# Shaping an antibody against the MATH domain of mouse TD and POZ domain-containing protein 4

The target is the MATH domain of mouse TD and POZ domain-containing protein 4: KLCYRWTISNFSFFVEETEEYITSLVFSLEDNDKMTWCLRVYPTGVDEKNKDYVSLYLILLSCEKGSVWAKFEVCILNAKGEKCNTERIPSFSRIQPHQPFGFEKFITRDSFLSPAQVLTPDDKFTLLCKV

The starting antibody Fv, numbered sequentially along each chain, is: VH: QVQLVQSGAEVKKPGASVKVSCKASGYTFTSYNDHWVRQAPGQGLEWMGRIRNDSGSTKYAPRLQDRVTMTRDTSTSTVYMELSSLRSEDTAVYYCARQDYWYLDYWGQGTTVTVSS VL: DVVMTQSPLSLPVTLGQPASISCKSSQSFEEIGVILNINWFQQRPGQSPRRLIYWIFNRDSGVPDRFSGSGSGTDFTLKISRVEAEDVGVYYCMQEFFGRFTFGQGTRLEIK

Predicted starting complex, target first:
């Protein structure tokens, strides 16, 4: 199992342009450097139809075979470190390199900005994923 | 086989406009973005901008944004780049290139645009 | 705005010897959790550019294993372990960040 924690500092800078994405550092299982991943987030949605959402994808960057079968789970960590807005693809799915895999509608912008949950403490947005 | 075939060479006078075409084949046109990159004689590559073929949404290099317009025609799988108010400094080879995710994997053959009085 | 600076701009090399091309970015975003995507392109005389390396170190299909990419932060390198006559041309690094692309000035590789 592969876990990755991604903290994006200065997150407010990235919410100004629609249809744009930011990409995490590359991560891999400690003893499997030949299978590498990254996360991609669209703070204002992957396209105009999704402008009211944050879109979030897992990207397979390289692997020895042509594809990988994996499950995917991701959540947001709030100011208290608690898991919020957990989304998952519970069945094994075939993932091809560079093919986006994840959630067009990960969280609504209203929920993301809600004062009832502090999801960007100190302008940092933290995601925790399991592959 | 993926191909990007561009329109032929153009000679223009300063102040005119030029429109270069790039016809795609061998793949699903609306699944990719297209970029335009130019190269002045003896100079390096300069990114001009990109268009999303699914929506027509564009993003341009700040230096050119007032003069460049990119469009596409999904029925002919063709992307267009129009550059207005031409100057002699715009003399260059203009390339279209396909973006697969964040990679420019295939390039057109280039279109020479010459701006002279 | 991210500026990419290549060195050297001109690289004469003896056949069979190694070559190394440096590309430096004006900024790094690793401290805020975001990566610069670095690609390398080869342009042979009279031809369109061709992708060699994507995502810093991944060779494109059909690129000989004598080409390798590396780097992190602001410093990125393209290496050719043994230069062959067909390697003559201009090499460009390119960065992608937040949907914008920028090329380095290019490095002209020539055989001595």
């Amino acid at each position: 199992k592969l876990c990755y924690r991604w903290t994006i500092s200065n997150f407010s800078f990235f919410v100004e342009e629609t249809e744009e994405y930011i990409t995490s550092l590359v991560f891999s299982l400690e003893d499997n450097d030949k299978m590498t991943w990254c996360l991609r987030v669209y703070p204002t949605g992957v396209d105009e139809k999704n402008k009211d959402y944050v879109s979030l994808y897992l990207i397979l960057l390289s692997c020895e075979k042509g594809s990988v079968w994996a499950k995917f789970e991701v959540c947001i960590l709030n100011a208290k470190g608690e898991k919020c807005n957990t989304e998952r693809i519970p069945s094994f799915s075939r993932i091809q390199p560079h093919q986006p895999f994840g959630f067009e509608k990960f969280i609504t912008r209203d929920s993301f900005l809600s004062p009832a949950q502090v999801l960007t403490p100190d302008d940092k947005f933290t995601l925790l994923c399991k592959v | 086989q993926v191909q990007l075939v561009q329109s032929g060479a153009e000679v223009k006078k300063p102040g005119a406009s030029v429109k270069v075409s790039c016809k795609a084949s061998g793949y699903t046109f609306t699944s990719y973005n297209d970029h335009w990159v130019r190269q002045a004689p003896g100079q390096g590559l300069e990114w001009m901008g990109r268009i999303r073929n699914d929506s027509g949404s564009t993003k341009y290099a700040p230096r050119l944004q007032d003069r460049v317009t990119m469009t596409r025609d999904t029925s002919t799988s063709t992307v267009y780049m129009e550059l207005s108010s031409l100057r002699s400094e715009d003399t260059a080879v203009y390339y279209c290139a396909r973006q697969d995710y964040w990679y420019l994997d295939y390039w057109g053959q280039g279109t020479t645009v010459t701006v002279s009085s | 705005d991210v500026v990419m600076t290549q060195s050297p701009l001109s690289l004469p090399v003896t056949l069979g010897q190694p070559a190394s091309i440096s590309c430096k970015s004006s900024q790094s975003f690793e401290e805020i959790g975001v990566i610069l995507n670095i690609n390398w392109f080869q342009q042979r005389p009279g031809q369109s550019p061709r992708r060699l390396i994507y995502w810093i170190f991944n060779r494109d299909s059909g690129v000989p294993d004598r080409f390798s990419g590396s780097g992190s932060g602001t410093d990125f390198t393209l290496k050719i372990s043994r230069v062959e006559a067909e390697d003559v041309g201009v090499y460009y690094c390119m960065q992608e960040f937040f949907g914008r692309f920028t090329f380095g000035q290019g490095t002209r590789l020539e055989i001595k």

All structures and binding effects here are computed predictions, not measurements.

## The light-chain loops

How does a variant with light W to F at position 55, E to V at 96 and G to R at 99 compare with the start? Its predicted affinity falls far short, so the start remains the running best. Light W55 originally lies against target T23, V26 and L61, while light E96 hydrogen-bonds to target Y21. A smaller ring and a lost polar group could weaken both sites, but the variant cannot be placed reliably, so the cause stays open.

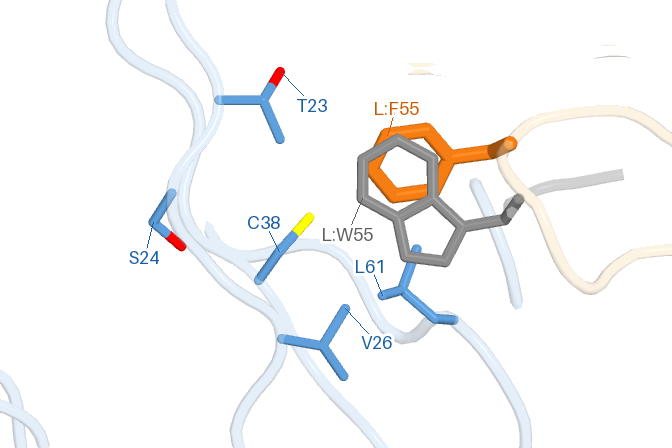
Light W to F at position 55, with the old side chain gray, the new one orange, and target residues including T23, V26 and L61 blue. The close-ups each come from a single predicted structure, whose polar contacts are dashed; some don't hold up in repeat predictions, and the text doesn't count them.

Would skipping light G to L at position 33 and R to N at 100 mean missing a better binder? No, predicted binding declines sharply, and both are dropped. The backbone of light G33 hydrogen-bonds to target W6, whereas light R100 only grazes target E17. Glycine may allow a loop shape that leucine resists, though there is no dependable structure to check.

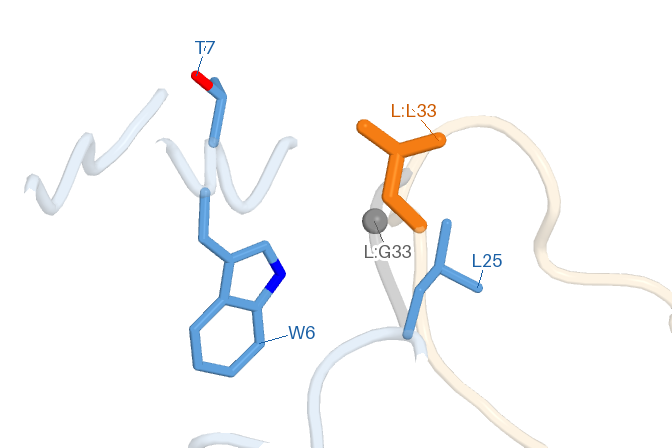
Light G to L at position 33, near target W6, T7 and L25.

How does light I to Y at position 32, with V to I at 34 and I to S at 35, stack up? It is slightly ahead in the prediction and becomes the running best. Light Y32 extends to target N10, and the larger light I34 adds target I8 to its nonpolar neighbors. Light S35 trades some packing for a hydrogen bond to the target S24 backbone. The backbone pairings with target S9 and T23 survive, though heavy R50 loses its salt bridge to target E20.

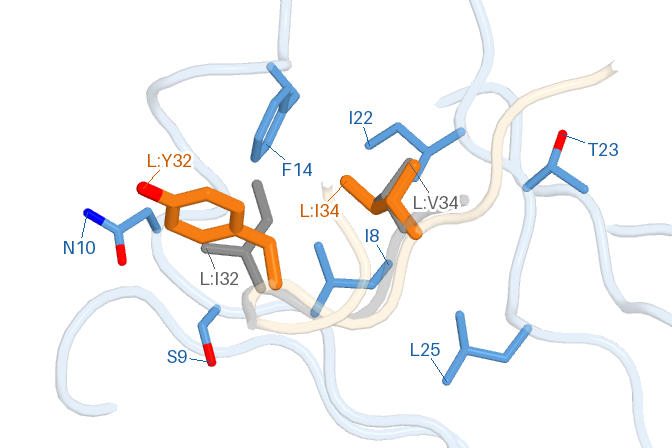
Light I to Y at position 32 and V to I at 34, with target I8, S9, N10, F14 and I22.

## The heavy-chain loops and light CDR-L1

How does heavy L to K at position 104, with light Y to F at 32 and S to G at 35, compare with the running best? It is predicted to do slightly better, and all three carry forward. Light F32 keeps the same contacts without a hydroxyl. Light G35 gives up target S24 and L25 but retains the backbone bond to T23. Neither residue at heavy 104 steadily touches the target in this round, so the contacts leave the gain unexplained.

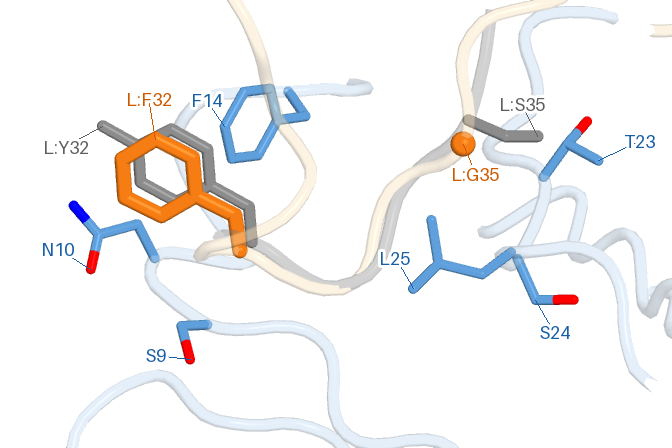
Light Y to F at position 32 and S to G at 35, with target S9, N10, F14 and T23.

Would passing over heavy S to K at position 57 and Y to L at 101 cost us a better binder? Yes, modelled binding improves, and both are kept. Heavy 57 loses its hydrogen bond to target E19, while heavy 101 leaves target H98 and bonds through its backbone to target R40. Next door, heavy W102 gains packing with target Y57 and a backbone bond to H98, and heavy Y103 bonds to target R40. This resettling of CDR-H3 may explain the gain, though neither swap is tested alone.

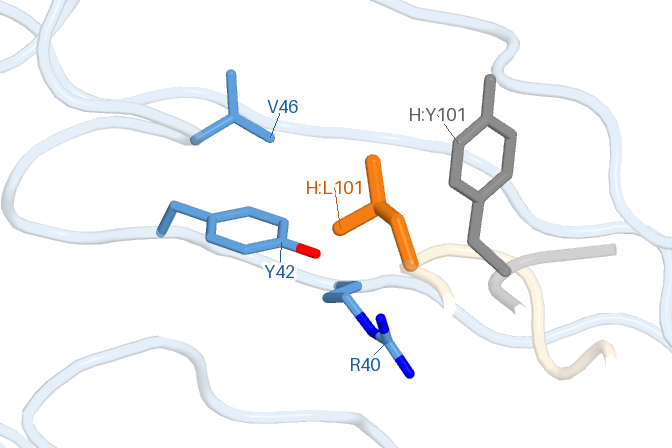
Heavy Y to L at position 101, with the old binder laid onto the new pose, near target R40, Y42 and V46.

Where does heavy L to F at position 101, with light E to K at 31 and F to Y at 32, stand? It is roughly level in predicted binding, so the running best stays. Heavy F101 spreads over target R40, Y42, V46 and Y57, but heavy W102 loses target Y57, perhaps offsetting the gain. Both light positions keep their contacts.

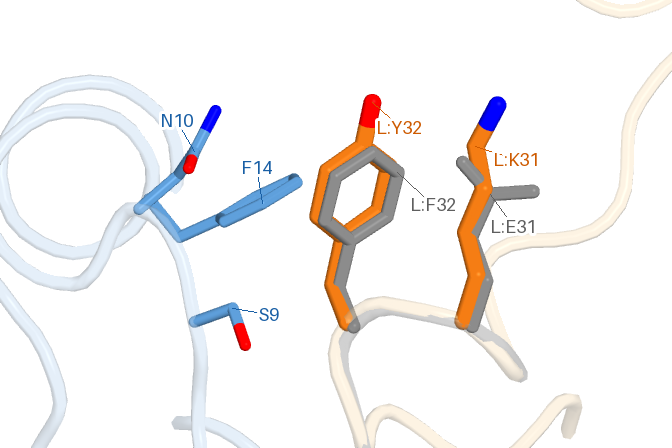
Light F to Y at position 32 and E to K at 31, beside target S9, N10 and F14.

How does affinity compare after heavy K to A at position 59 and W to M at 102, plus light E to V at 30? It is predicted to fall short, and the swaps are dropped. Heavy W102 covers target Y57, I59, H98, Q99 and P100, whereas methionine keeps only Q99. A thin, flexible chain probably cannot replace that broad ring. Heavy 59 loses only glancing contacts, and light 30 still meets target L25.

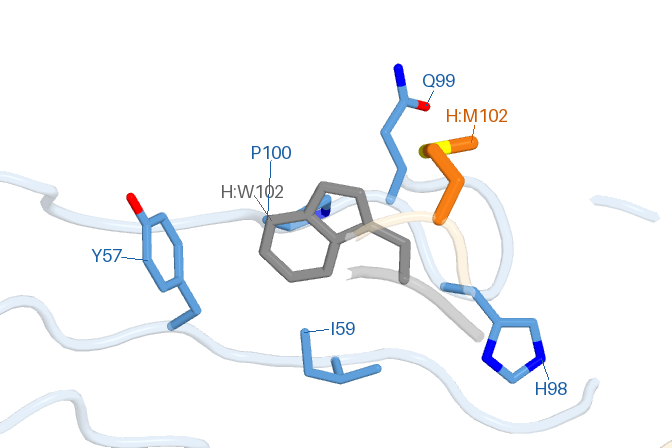
Heavy W to M at position 102, among target Y57, I59, H98, Q99 and P100.

Would we miss a better binder by discarding heavy K to H at position 59 and Y to Q at 103, with light G to L at 35? No, computed binding declines, so they go. Heavy H59 gains hydrogen bonds to target E17 and E20, and light L35 reaches target L25. However, heavy Q103 loses the tyrosine's hold on target R40 and I59, and heavy L101 also releases target R40. The CDR-H3 losses seem to outweigh the additions.

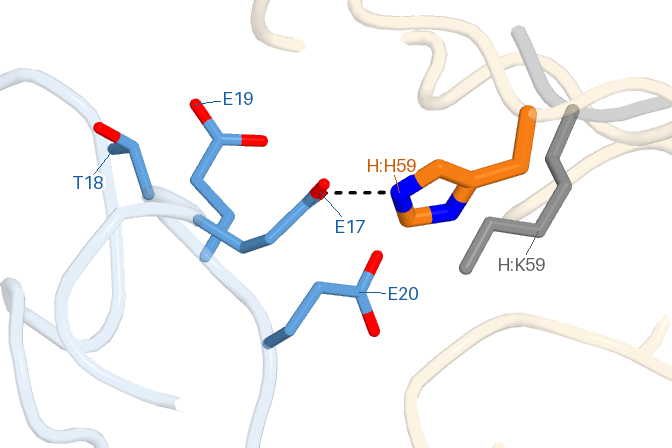
Heavy K to H at position 59, beside target E17, T18, E19 and E20.

How does heavy L to N at position 101, with light G to S at 35, stack up? It lands far behind in the prediction and is set aside. Light S35 regains target S24 and L25. Heavy N101, however, loses the backbone bond to target R40, and heavy W102 loses its packing with target Y57 and I59. Since an earlier running best carries light S35, suspicion falls on the small, polar asparagine.

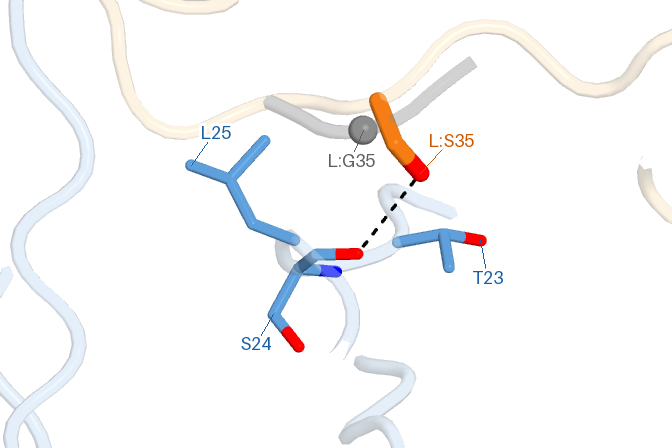
Light G to S at position 35, alongside target T23, S24 and L25.

How does heavy S to R at position 31 and L to R at 101, with light E to D at 31, compare? Expected affinity is lower, and the running best stays. Heavy R101 keeps the bond to target R40 and adds V46, while heavy R31 merely brushes target D47 and light D31 still skims target S9. Placing a positive charge near target R40 may be costly, and heavy R52 also loses its bond to target V46.

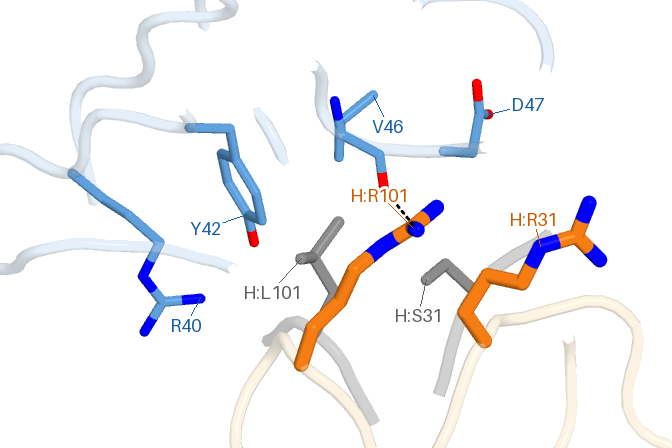
Heavy L to R at position 101 and S to R at 31, with target R40, Y42, V46 and D47.

## Around light CDR-L2 and the CDR3 loops

Would leaving out light F to Y at position 32 and N to V at 58 mean missing a better binder? Yes, the pair is predicted to bind better and joins the running best. Light V58 replaces a hydrogen bond to target S62 with packing and stays against target L61, a natural partner for a nonpolar side chain. Light Y32 keeps the same contacts, making valine the likelier contributor, though it is not isolated.

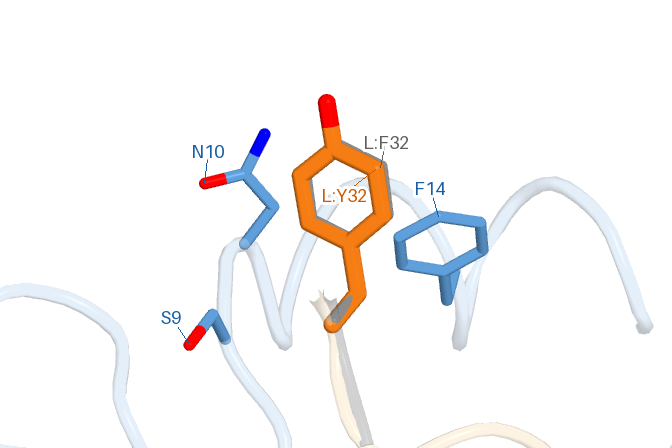
Light F to Y at position 32, next to target S9, N10 and F14.

How does heavy L to Y at position 101, with Y to F at 103, stack up? Modelled binding is roughly level, so neither is adopted. Heavy Y101 retains target R40 and Y42 and adds V46. Heavy F103 loses the hydrogen bond to target R40 but still rests on R40 and I59 and reaches L61. This suggests that the ring at heavy 103 matters more than its hydroxyl.

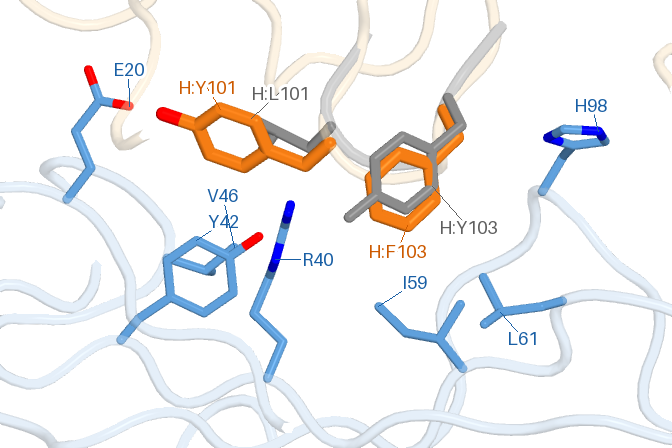
Heavy Y to F at position 103 and L to Y at 101, with target R40, Y42, V46, I59 and L61.

How does heavy W to F at position 102 and K to L at 104, with light Y to Q at 54, compare? Predicted affinity falls short, and nothing carries forward. Heavy F102 picks up target R40 and L61 but loses Y57, P100 and the backbone bond to H98. Heavy K104 and light Y54 both lean on target H98 in the running best, and neither replacement keeps that packing. Heavy Y103 also loses target R40, so several losses may contribute.

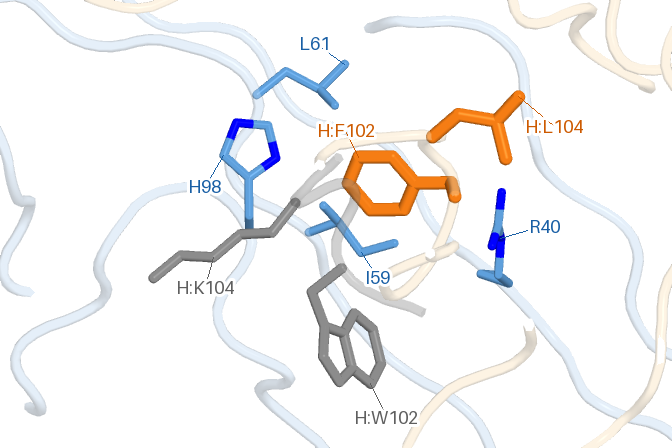
Heavy W to F at position 102 and K to L at 104, with the old binder laid onto the new pose, near target R40, I59, L61 and H98.

Would dropping light Y to E at position 54 and F to Q at 98 forfeit a better binder? No, predicted binding declines, and both go. Light E54 preserves the contacts with target H98. Light Q98 exchanges packing against target F14, E17 and T18 for a hydrogen bond to the F14 backbone, probably a poor substitute for an aromatic face. Heavy-chain bonds to target E20 and R40 vanish too.

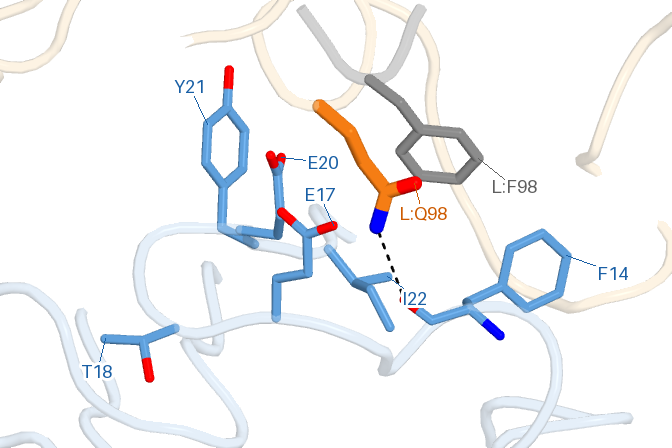
Light F to Q at position 98, with target F14, E17 and T18.

## The whole interface

The overall best comes from round 11 and is predicted to bind far better than the start, with a confidently modelled interface. It carries heavy K57, L101 and K104, and light Y32, I34, G35 and V58: VH: QVQLVQSGAEVKKPGASVKVSCKASGYTFTSYNDHWVRQAPGQGLEWMGRIRNDSGKTKYAPRLQDRVTMTRDTSTSTVYMELSSLRSEDTAVYYCARQDLWYKDYWGQGTTVTVSS VL: DVVMTQSPLSLPVTLGQPASISCKSSQSFEEYGIGLNINWFQQRPGQSPRRLIYWIFVRDSGVPDRFSGSGSGTDFTLKISRVEAEDVGVYYCMQEFFGRFTFGQGTRLEIK

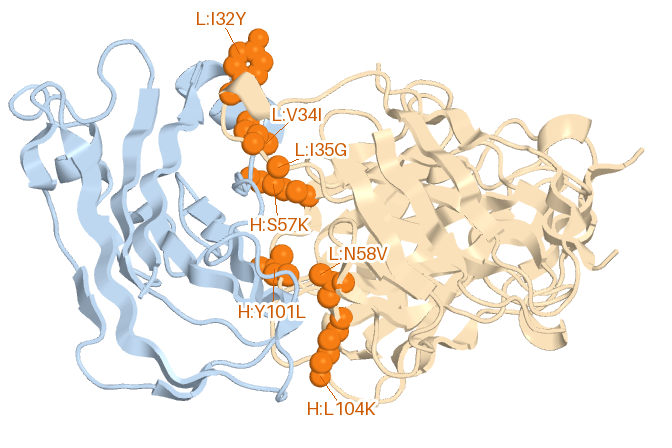
The final complex, with the target pale blue, the binder pale orange and side chains that differ from the start as orange spheres.

Because every round combines swaps, preferences at single positions are inferences. In heavy CDR-H3, the predictions favor leucine or an aromatic ring at 101 beside target R40 and Y42, tryptophan at 102 across target Y57, I59, H98 and P100, and a ring at 103. Heavy R50 and R52 supply positive charge opposite target E20.

On the light chain, they favor backbone bonds to target S9, W6 and T23, made by an aromatic residue at 32, glycine at 33 and a small residue at 35. Nonpolar side chains suit light 34 and 98 against target F14, and light 55 and 58 against target L61.

The predictions argue against polar or charged replacements at heavy 101, heavy 103 and light 98, shrinking either interface tryptophan, and adding bulk at light 33. They also disfavor gaining contacts elsewhere at the cost of CDR-H3's hold on the target.